Interviewer: A tryptophan sits on a strand of our target, a WGR domain-containing protein from Nitrobacteraceae, and a nanobody is modelled against it.

The target sequence is: MALQFHRVFEKMEIWSANSDGYSFTISFFEKFSGPGFQGRRGYVASWRPLYRGRGAIKIIGSPFKSFEEAEAACDAMLKHLMNDRAR

The starting nanobody is: DVQLVESGGGLVQPGGSLRLSCAASGRSVSELSTGWFRQAPGKEREFVVAIRPDGMILDAVSLEGRFTISRDNAKNTVYLQINSLRPEDTAVYYCASNTRRSLTAIVNSKGYDYWGQGTLVTVSS

Predicted structure:
Amino acid sequence: MALQFHRVFEKMEIWSANSDGYSFTISFFEKFSGPGFQGRRGYVASWRPLYRGRGAIKIIGSPFKSFEEAEAACDAMLKHLMNDRAR
Amino acid sequence: DVQLVESGGGLVQPGGSLRLSCAASGRSVSELSTGWFRQAPGKEREFVVAIRPDGMILDAVSLEGRFTISRDNAKNTVYLQINSLRPEDTAVYYCASNTRRSLTAIVNSKGYDYWGQGTLVTVSS
């Protein structure tokens, strides 16, 4: 089942989707500092469990070149999380 | 059962780098999920980064990739490389381990059974 992303604020490039007890966020950054992001422009995807005050976890491959790639990565991560939970 | 000893903390200047070590005994780090957490004064303990036995790495997105975990099985040691240090990175850094591999467990401090004593990192202004 595919995640349904919606923009959180009108003038911010931040999208959110929730499913199966997890929250997913995609944010566009013109430039993202730090060695792990290499200063690259793109869509950073992350996940977190719902109803927790903890920071979100980066989805491997961020930043992505397109929103569609970030969406696909979030869908894949949801499937991985669901399989991990069932074990 | 498992004992963890952190080292490598100290005083550094903003923009600097530091490598923390977490030496394990009792079990091989190759069999353990190992995570790094930090706690600044007056704040909750915060997930930084973790590595699973299969090598999968999870890191907090808010830290912008400045924190890198690695594992040396021969030395039974896990490392945290901290780059581009900022004053807000000042905290006690803890390593933790468990045999659990669940993604939601390894990003949560309550999912870890074994903890080190912590090592203080101070980034002076």
């Amino acid at each position: 089942m595919a995640l349904q992303f919606h923009r959180v604020f009108e003038k911010m490039e931040i999208w959110s989707a929730n499913s199966d007890g997890y929250s997913f966020t995609i944010s566009f950054f013109e430039k993202f500092s730090g060695p792990g992001f290499q200063g690259r422009r793109g869509y950073v995807a992350s996940w977190r469990p719902l109803y927790r005050g903890r920071g979100a976890i980066k989805i491997i491959g961020s930043p992505f070149k397109s929103f569609e790639e970030a969406e696909a990565a979030c869908d894949a991560m949801l499937k991985h999380l669901m399989n991990d939970r069932a074990r | 059962d498992v004992q963890l000893v952190e080292s490598g903390g100290g005083l550094v200047q903003p923009g600097g780098s530091l490598r923390l070590s977490c030496a394990a005994s009792g079990r091989s780090v190759s069999e353990l999920s190992t995570g790094w957490f930090r706690q600044a004064p007056g704040k909750e303990r915060e997930f930084v980064v973790a590595i699973r036995p299969d090598g999968m790495i999870l890191d907090a997105v808010s830290l912008e990739g400045r924190f890198t975990i690695s594992r040396d099985n021969a030395k039974n040691t896990v490392y945290l490389q901290i780059n581009s240090l900022r004053p807000e990175d000042t905290a006690v850094y803890y390593c933790a381990s468990n045999t659990r591999r669940s993604l939601t467990a390894i990003v949560n401090s309550k999912g870890y059974d074994y903890w080190g004593q912590g090592t203080l990192v101070t980034v002076s202004s």

What are we judging by?

Designer: All the structures and outcomes are computed, not measured, and each effect comes from comparing predicted interfaces. Numbering runs sequentially along each chain, with no antibody scheme. That tryptophan is target W47, and the binder's CDR3 loop lies against it and a nearby helix. Every mutation is made in the binder and compared with the running best, initially the starting design.

Interviewer: Trial 1 is T to V at position 104, in CDR3. What happens?

Designer: Predicted binding is essentially unchanged. Threonine and valine have similar shapes and both rest against target Y22, so the hydroxyl seems to matter little. T104 stays.

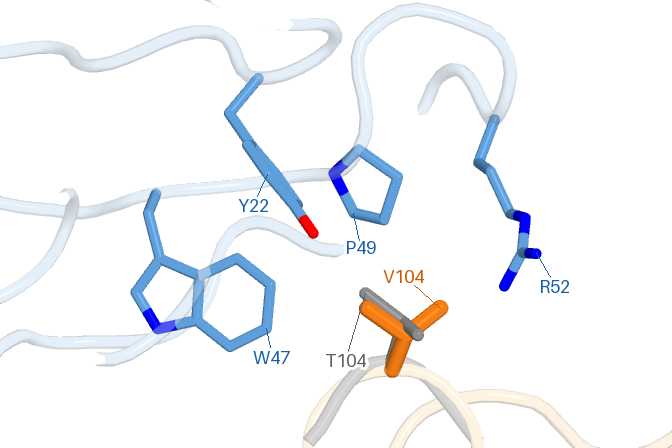
T to V at position 104 near target Y22, W47, P49 and R52, with the old side chain gray, the new one orange and target residues blue. Here and below, any dashes link polar atoms that lie close in one sampled model; a bond that most other predictions lack is treated as absent in the text.

Interviewer: And M to T at position 56, in CDR2?

Designer: The modelled interaction gets weaker. Methionine only grazes target H80, and the threonine variant has no reliable pose, so the contacts don't explain the loss. We keep M56.

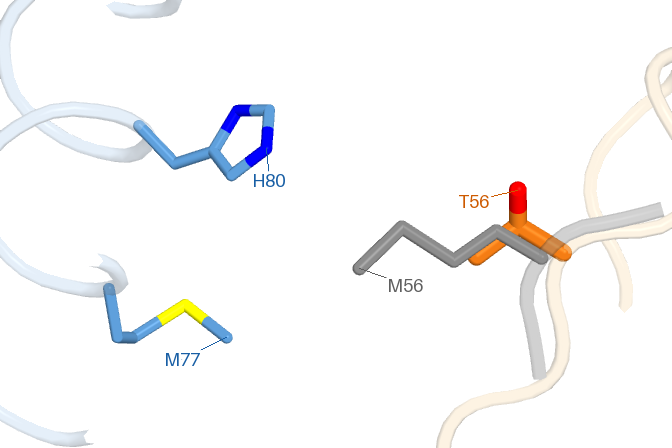
M to T at position 56, with target M77 and H80.

Interviewer: What about L to H at position 103, in CDR3?

Designer: That is predicted to diminish binding. Leucine nestles against target W47 and the helix residues H80, L81 and D84, and its backbone hydrogen-bonds to D84. The histidine variant can't be placed confidently, but a polar ring plausibly suits this largely hydrophobic patch less well. It is dropped.

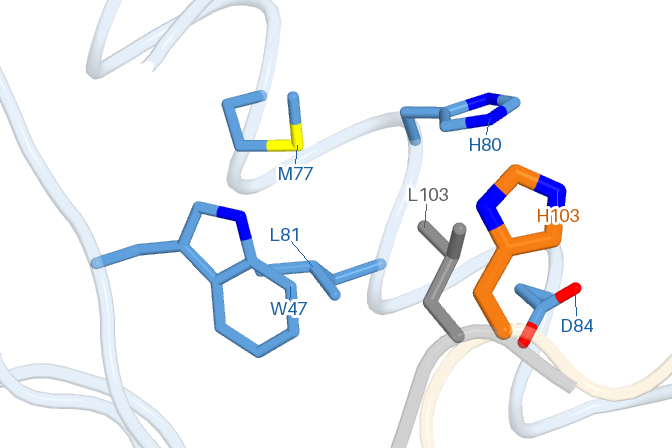
L to H at position 103, overlaid on the earlier pose, with target W47, M77, H80, L81 and D84.

Interviewer: Trial 4 tries L to I at position 103.

Designer: Predicted binding holds about level. Isoleucine keeps leucine's size and hydrophobicity, which may be enough beside target W47 and L81. Its pose is uncertain, though, so I can't say the contacts survive. Leucine remains.

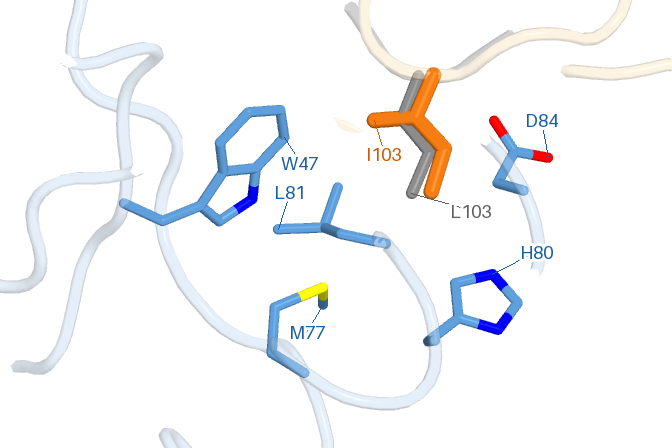
L to I at position 103, with target W47, M77, H80, L81 and D84.

Interviewer: How does V to I at position 107, also in CDR3, fare?

Designer: It is predicted to boost binding. Valine touches only target I57. Isoleucine keeps that contact, reaches target W47, P49 and R52, and hydrogen-bonds to that arginine through its own backbone. Binder T104 also comes to rest on target P49. The extra carbon probably fills space that valine leaves open. This becomes the running best.

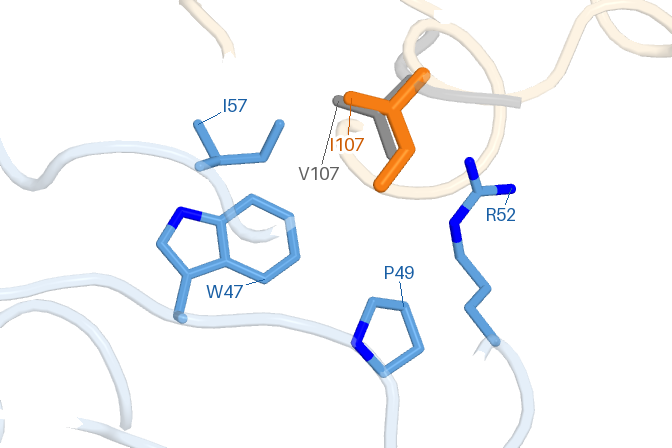
V to I at position 107, with target W47, P49, R52 and I57.

Interviewer: Then S to P at position 28, in CDR1?

Designer: There is no appreciable change in predicted binding. Neither residue makes steady contact with the target. Binder T104 slips off target P49 at no evident cost, which suggests that contact is minor. We stay with serine.

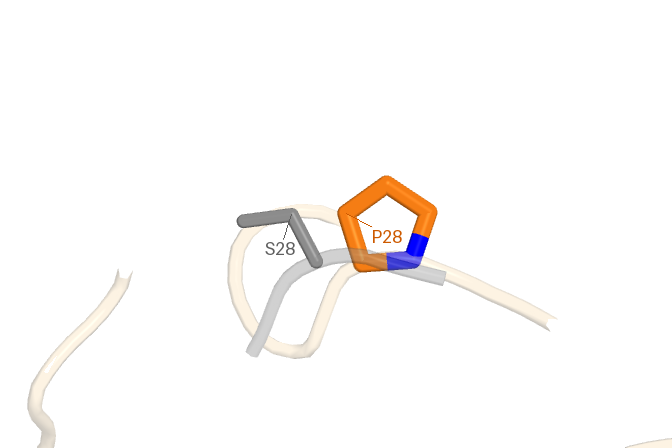
S to P at position 28, with no target residue close enough to be drawn.

Interviewer: Trial 7 is S to H at position 102, in CDR3.

Designer: The modelled interaction stays much the same. In the running best, serine just brushes target D84. Histidine hydrogen-bonds to the backbone of D84 and leans on target R87, so new contacts need not bring a predicted gain. It isn't carried forward.

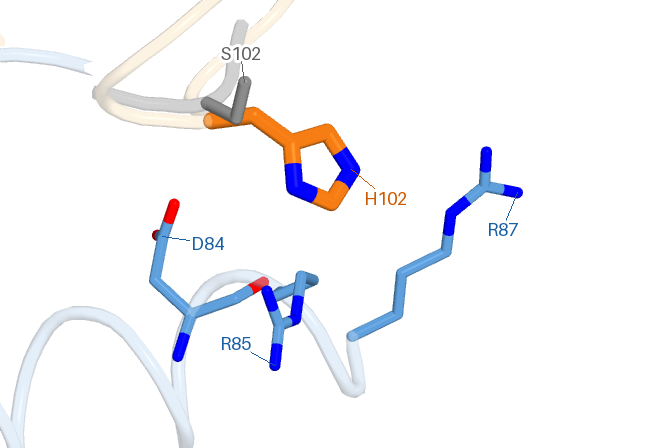
S to H at position 102, with target D84, R85 and R87.

Interviewer: What does D to W at position 59, in CDR2, do?

Designer: It is predicted to weaken binding sharply. Aspartate lies against target K58, pairs with it backbone to backbone, and forms a salt bridge with its positive side chain. Tryptophan is bulky and cannot make that bridge, a likely cause, although the variant has no dependable pose to inspect. D59 stays.

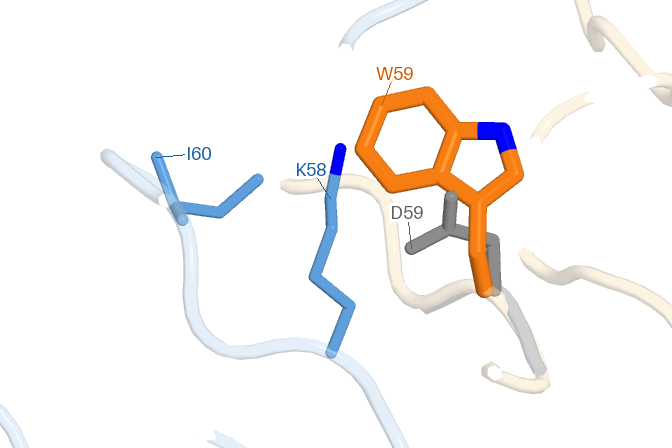
D to W at position 59, with target K58 and I60.

Interviewer: Trial 9 returns to L to I at position 103, now with binder I107 present.

Designer: Again, predicted binding hardly moves. This time there is a pose to read: isoleucine keeps leucine's contacts with target W47, L81 and D84, including the backbone hydrogen bond, and also touches H80. The two look interchangeable, and leucine is retained.

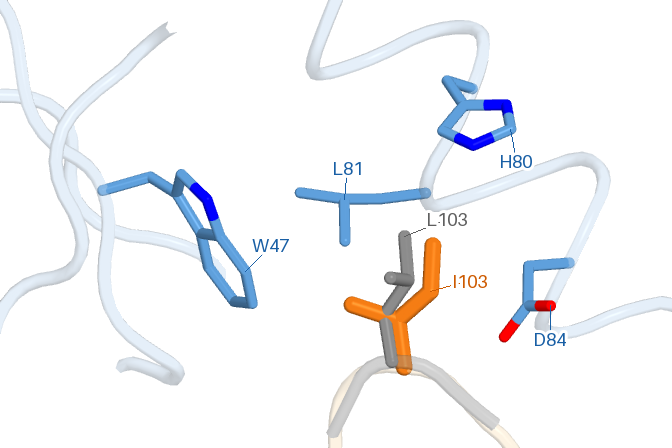
L to I at position 103, with target W47, H80, L81 and D84.

Interviewer: And L to E at position 103?

Designer: The modelled interaction gets much weaker. No trustworthy pose emerges, but glutamate would put a negative charge against hydrophobic target W47 and L81, next to the already negative D84. Taken with histidine and isoleucine, that suggests the position needs a nonpolar side chain. Glutamate is discarded.

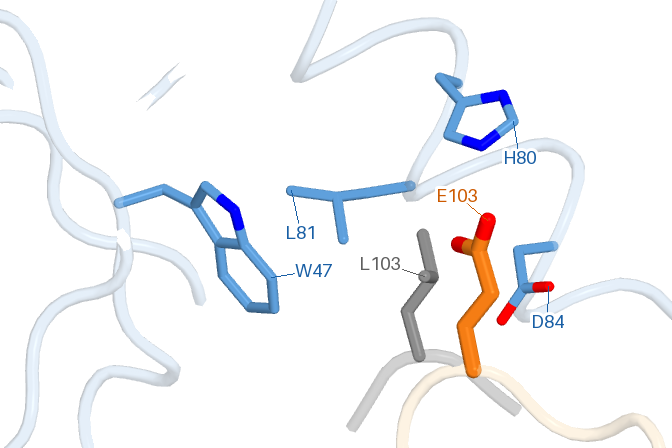
L to E at position 103, overlaid on the earlier pose, with target W47, H80, L81 and D84.

Interviewer: How about L to F at position 58, in CDR2?

Designer: This one is predicted to diminish binding greatly. Leucine sits against target I57, as binder F47 and I107 do. Phenylalanine is hydrophobic too, so I suspect its larger, rigid ring doesn't fit among them, though there is no firm pose to confirm that. L58 is kept.

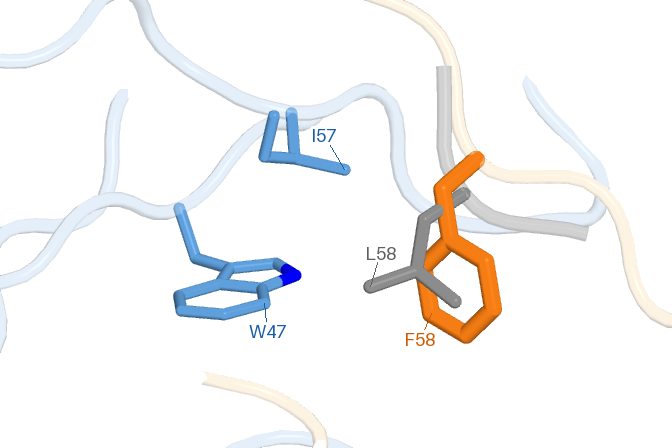
L to F at position 58, with target W47 and I57.

Interviewer: Trial 12 makes S to T at position 102.

Designer: Predicted binding is about the same. Threonine makes fuller contact with target D84 than serine's light touch. As with histidine, the position seems tolerant but offers little, so serine stays.

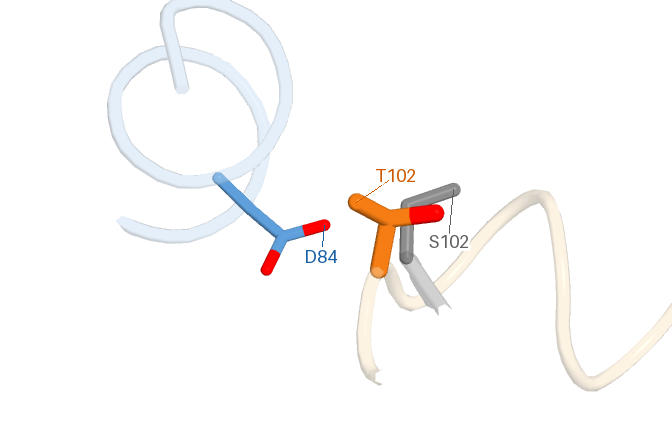
S to T at position 102, with target D84.

Interviewer: What comes of D to Y at position 59?

Designer: A large drop in predicted binding. The variant's placement is unresolved, but tyrosine's neutral hydroxyl cannot replace aspartate's charge opposite target K58, and its ring needs more room. We keep aspartate.

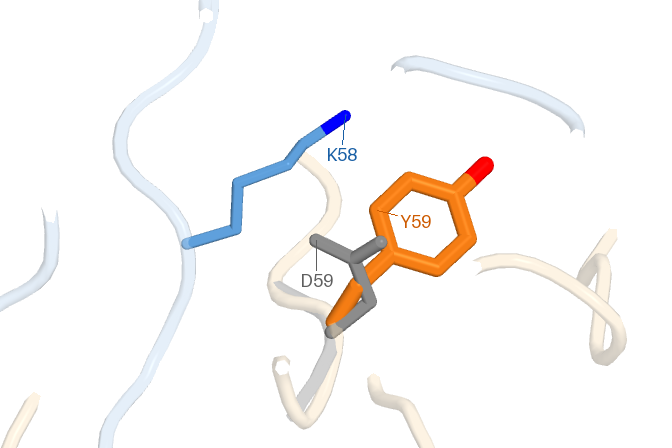
D to Y at position 59, with target K58.

Interviewer: And I to M at position 107?

Designer: The modelled interaction gets weaker. Methionine still touches target W47, P49 and I57, but loses both the packing against target R52 and the backbone hydrogen bond to it. Perhaps a flexible chain seats the loop less well than compact, branched isoleucine, which stays.

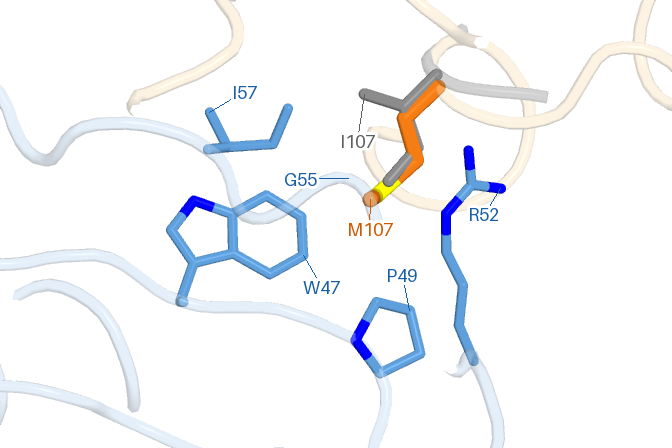
I to M at position 107, with target W47, P49, R52, G55 and I57.

Interviewer: Trial 15 is D to R at position 59.

Designer: It is predicted to weaken binding severely, and is rejected. The pose is again uncertain, but arginine would face target K58 with a like charge where aspartate makes a salt bridge. Tryptophan, tyrosine and arginine all remove the negative charge and add bulk, so I can't separate those two causes.

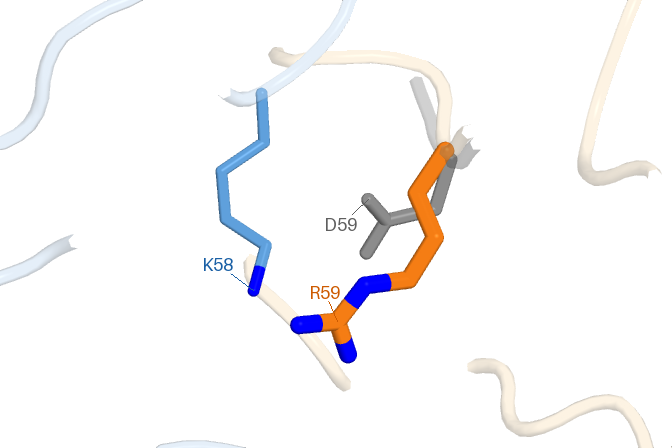
D to R at position 59, overlaid on the earlier pose, with target K58.

Interviewer: What happens with I to Y at position 57, in CDR2?

Designer: That is predicted to strengthen binding greatly. Yet tyrosine, like isoleucine, only skims target I60. The differences lie elsewhere: binder E64, in the framework, gains packing against target F29 and G36 and a backbone-to-backbone hydrogen bond with target F37, while binder T104 leaves target P49. Tyrosine may alter how CDR2 and the adjoining framework sit, but its own contacts don't explain the gain. This is now the running best.

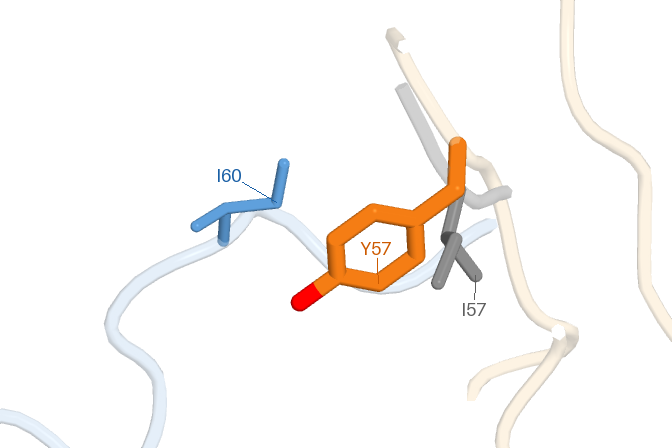
I to Y at position 57, with target I60.

Interviewer: Next, I to G at position 107?

Designer: The modelled interaction gets far weaker. Glycine has no side chain to lay against target W47, P49, R52 and I57, and it probably loosens the loop as well. With no credible pose, that remains an inference. I107 is retained.

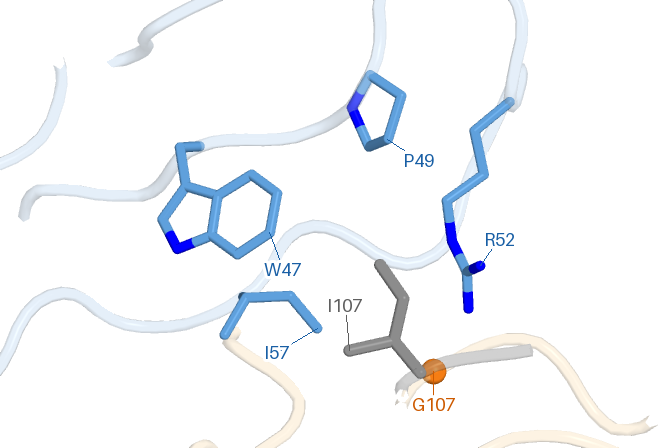
I to G at position 107, overlaid on the earlier pose, with target W47, P49, R52 and I57.

Interviewer: Trial 18 tries Y to T at position 57.

Designer: The mutation is predicted to diminish binding. Threonine also just skims target I60, but binder E64 loses the contacts with target F29, G36 and F37 that arrived with tyrosine. Neither isoleucine nor threonine supports them, which points to an indirect role for the large aromatic side chain. Y57 stays.

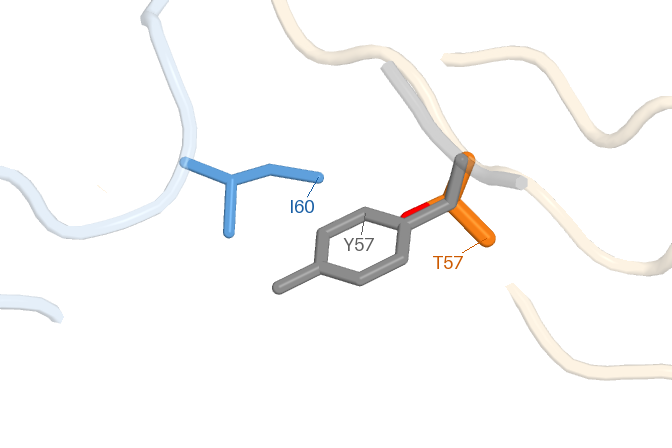
Y to T at position 57, with target I60.

Interviewer: And R to D at position 52, in CDR2?

Designer: Predicted binding weakens. In the running best, binder R52 forms a salt bridge with target D84, whereas aspartate carries the same charge as D84 and makes no steady contact. The interface shifts too. Binder M56 meets target M77 and binder T104 regains target P49, but binder E64 loses target F29, binder G65 its hydrogen bond to target Q38, and binder L103 its contact with target W47. The missing bridge plausibly sets this off, and arginine is kept.

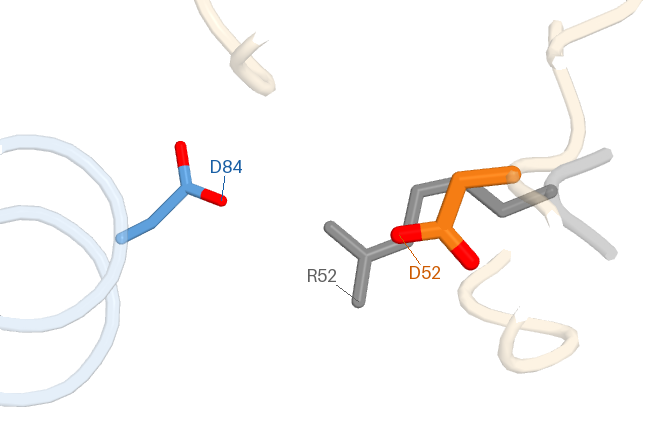
R to D at position 52, with target D84.

Interviewer: Which design comes out best overall?

Designer: The one from trial 16, carrying V to I at position 107 and I to Y at position 57. It is predicted to bind far more strongly than the start, though its interface is only moderately confident and real binding is unknown.

Its sequence is: DVQLVESGGGLVQPGGSLRLSCAASGRSVSELSTGWFRQAPGKEREFVVAIRPDGMYLDAVSLEGRFTISRDNAKNTVYLQINSLRPEDTAVYYCASNTRRSLTAIINSKGYDYWGQGTLVTVSS

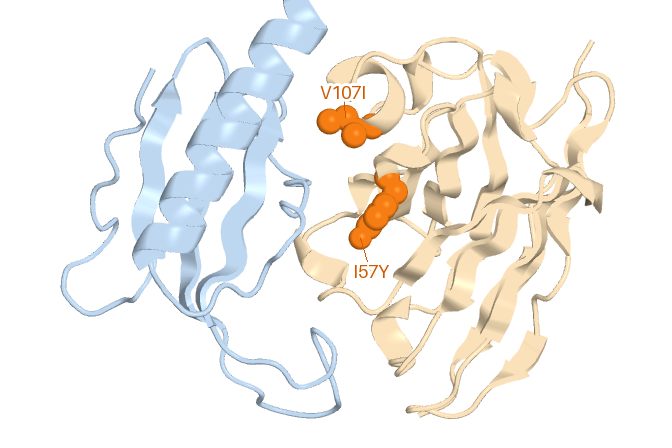
The final complex, with the target pale blue, the binder pale orange and the side chains that differ from the start as orange spheres.

Interviewer: So what does this target want from a binder?

Designer: The predictions favor well-fitted aliphatic side chains around target W47 and I57: leucine or isoleucine at binder position 103, isoleucine at 107 and leucine at 58. They favor opposite charges at two spots, with binder D59 facing target K58 and binder R52 facing target D84. They also prefer methionine at 56 and tyrosine at 57, the latter apparently helping binder E64 settle against target F29, G36 and F37.

The framework supplies further contacts, although no trial mutates it. Binder V61 lies on target S46, A56 and K58, binder F47 on target I57 and binder S84 on target P35, while binder E44 forms a salt bridge with target R54.

Binder positions 28, 102 and 104 look indifferent to the mutations tried. The predictions argue against polar or charged residues at 103, a smaller or more flexible residue at 107, phenylalanine at 58, bulky residues without a negative charge at 59, and a reversed charge at 52.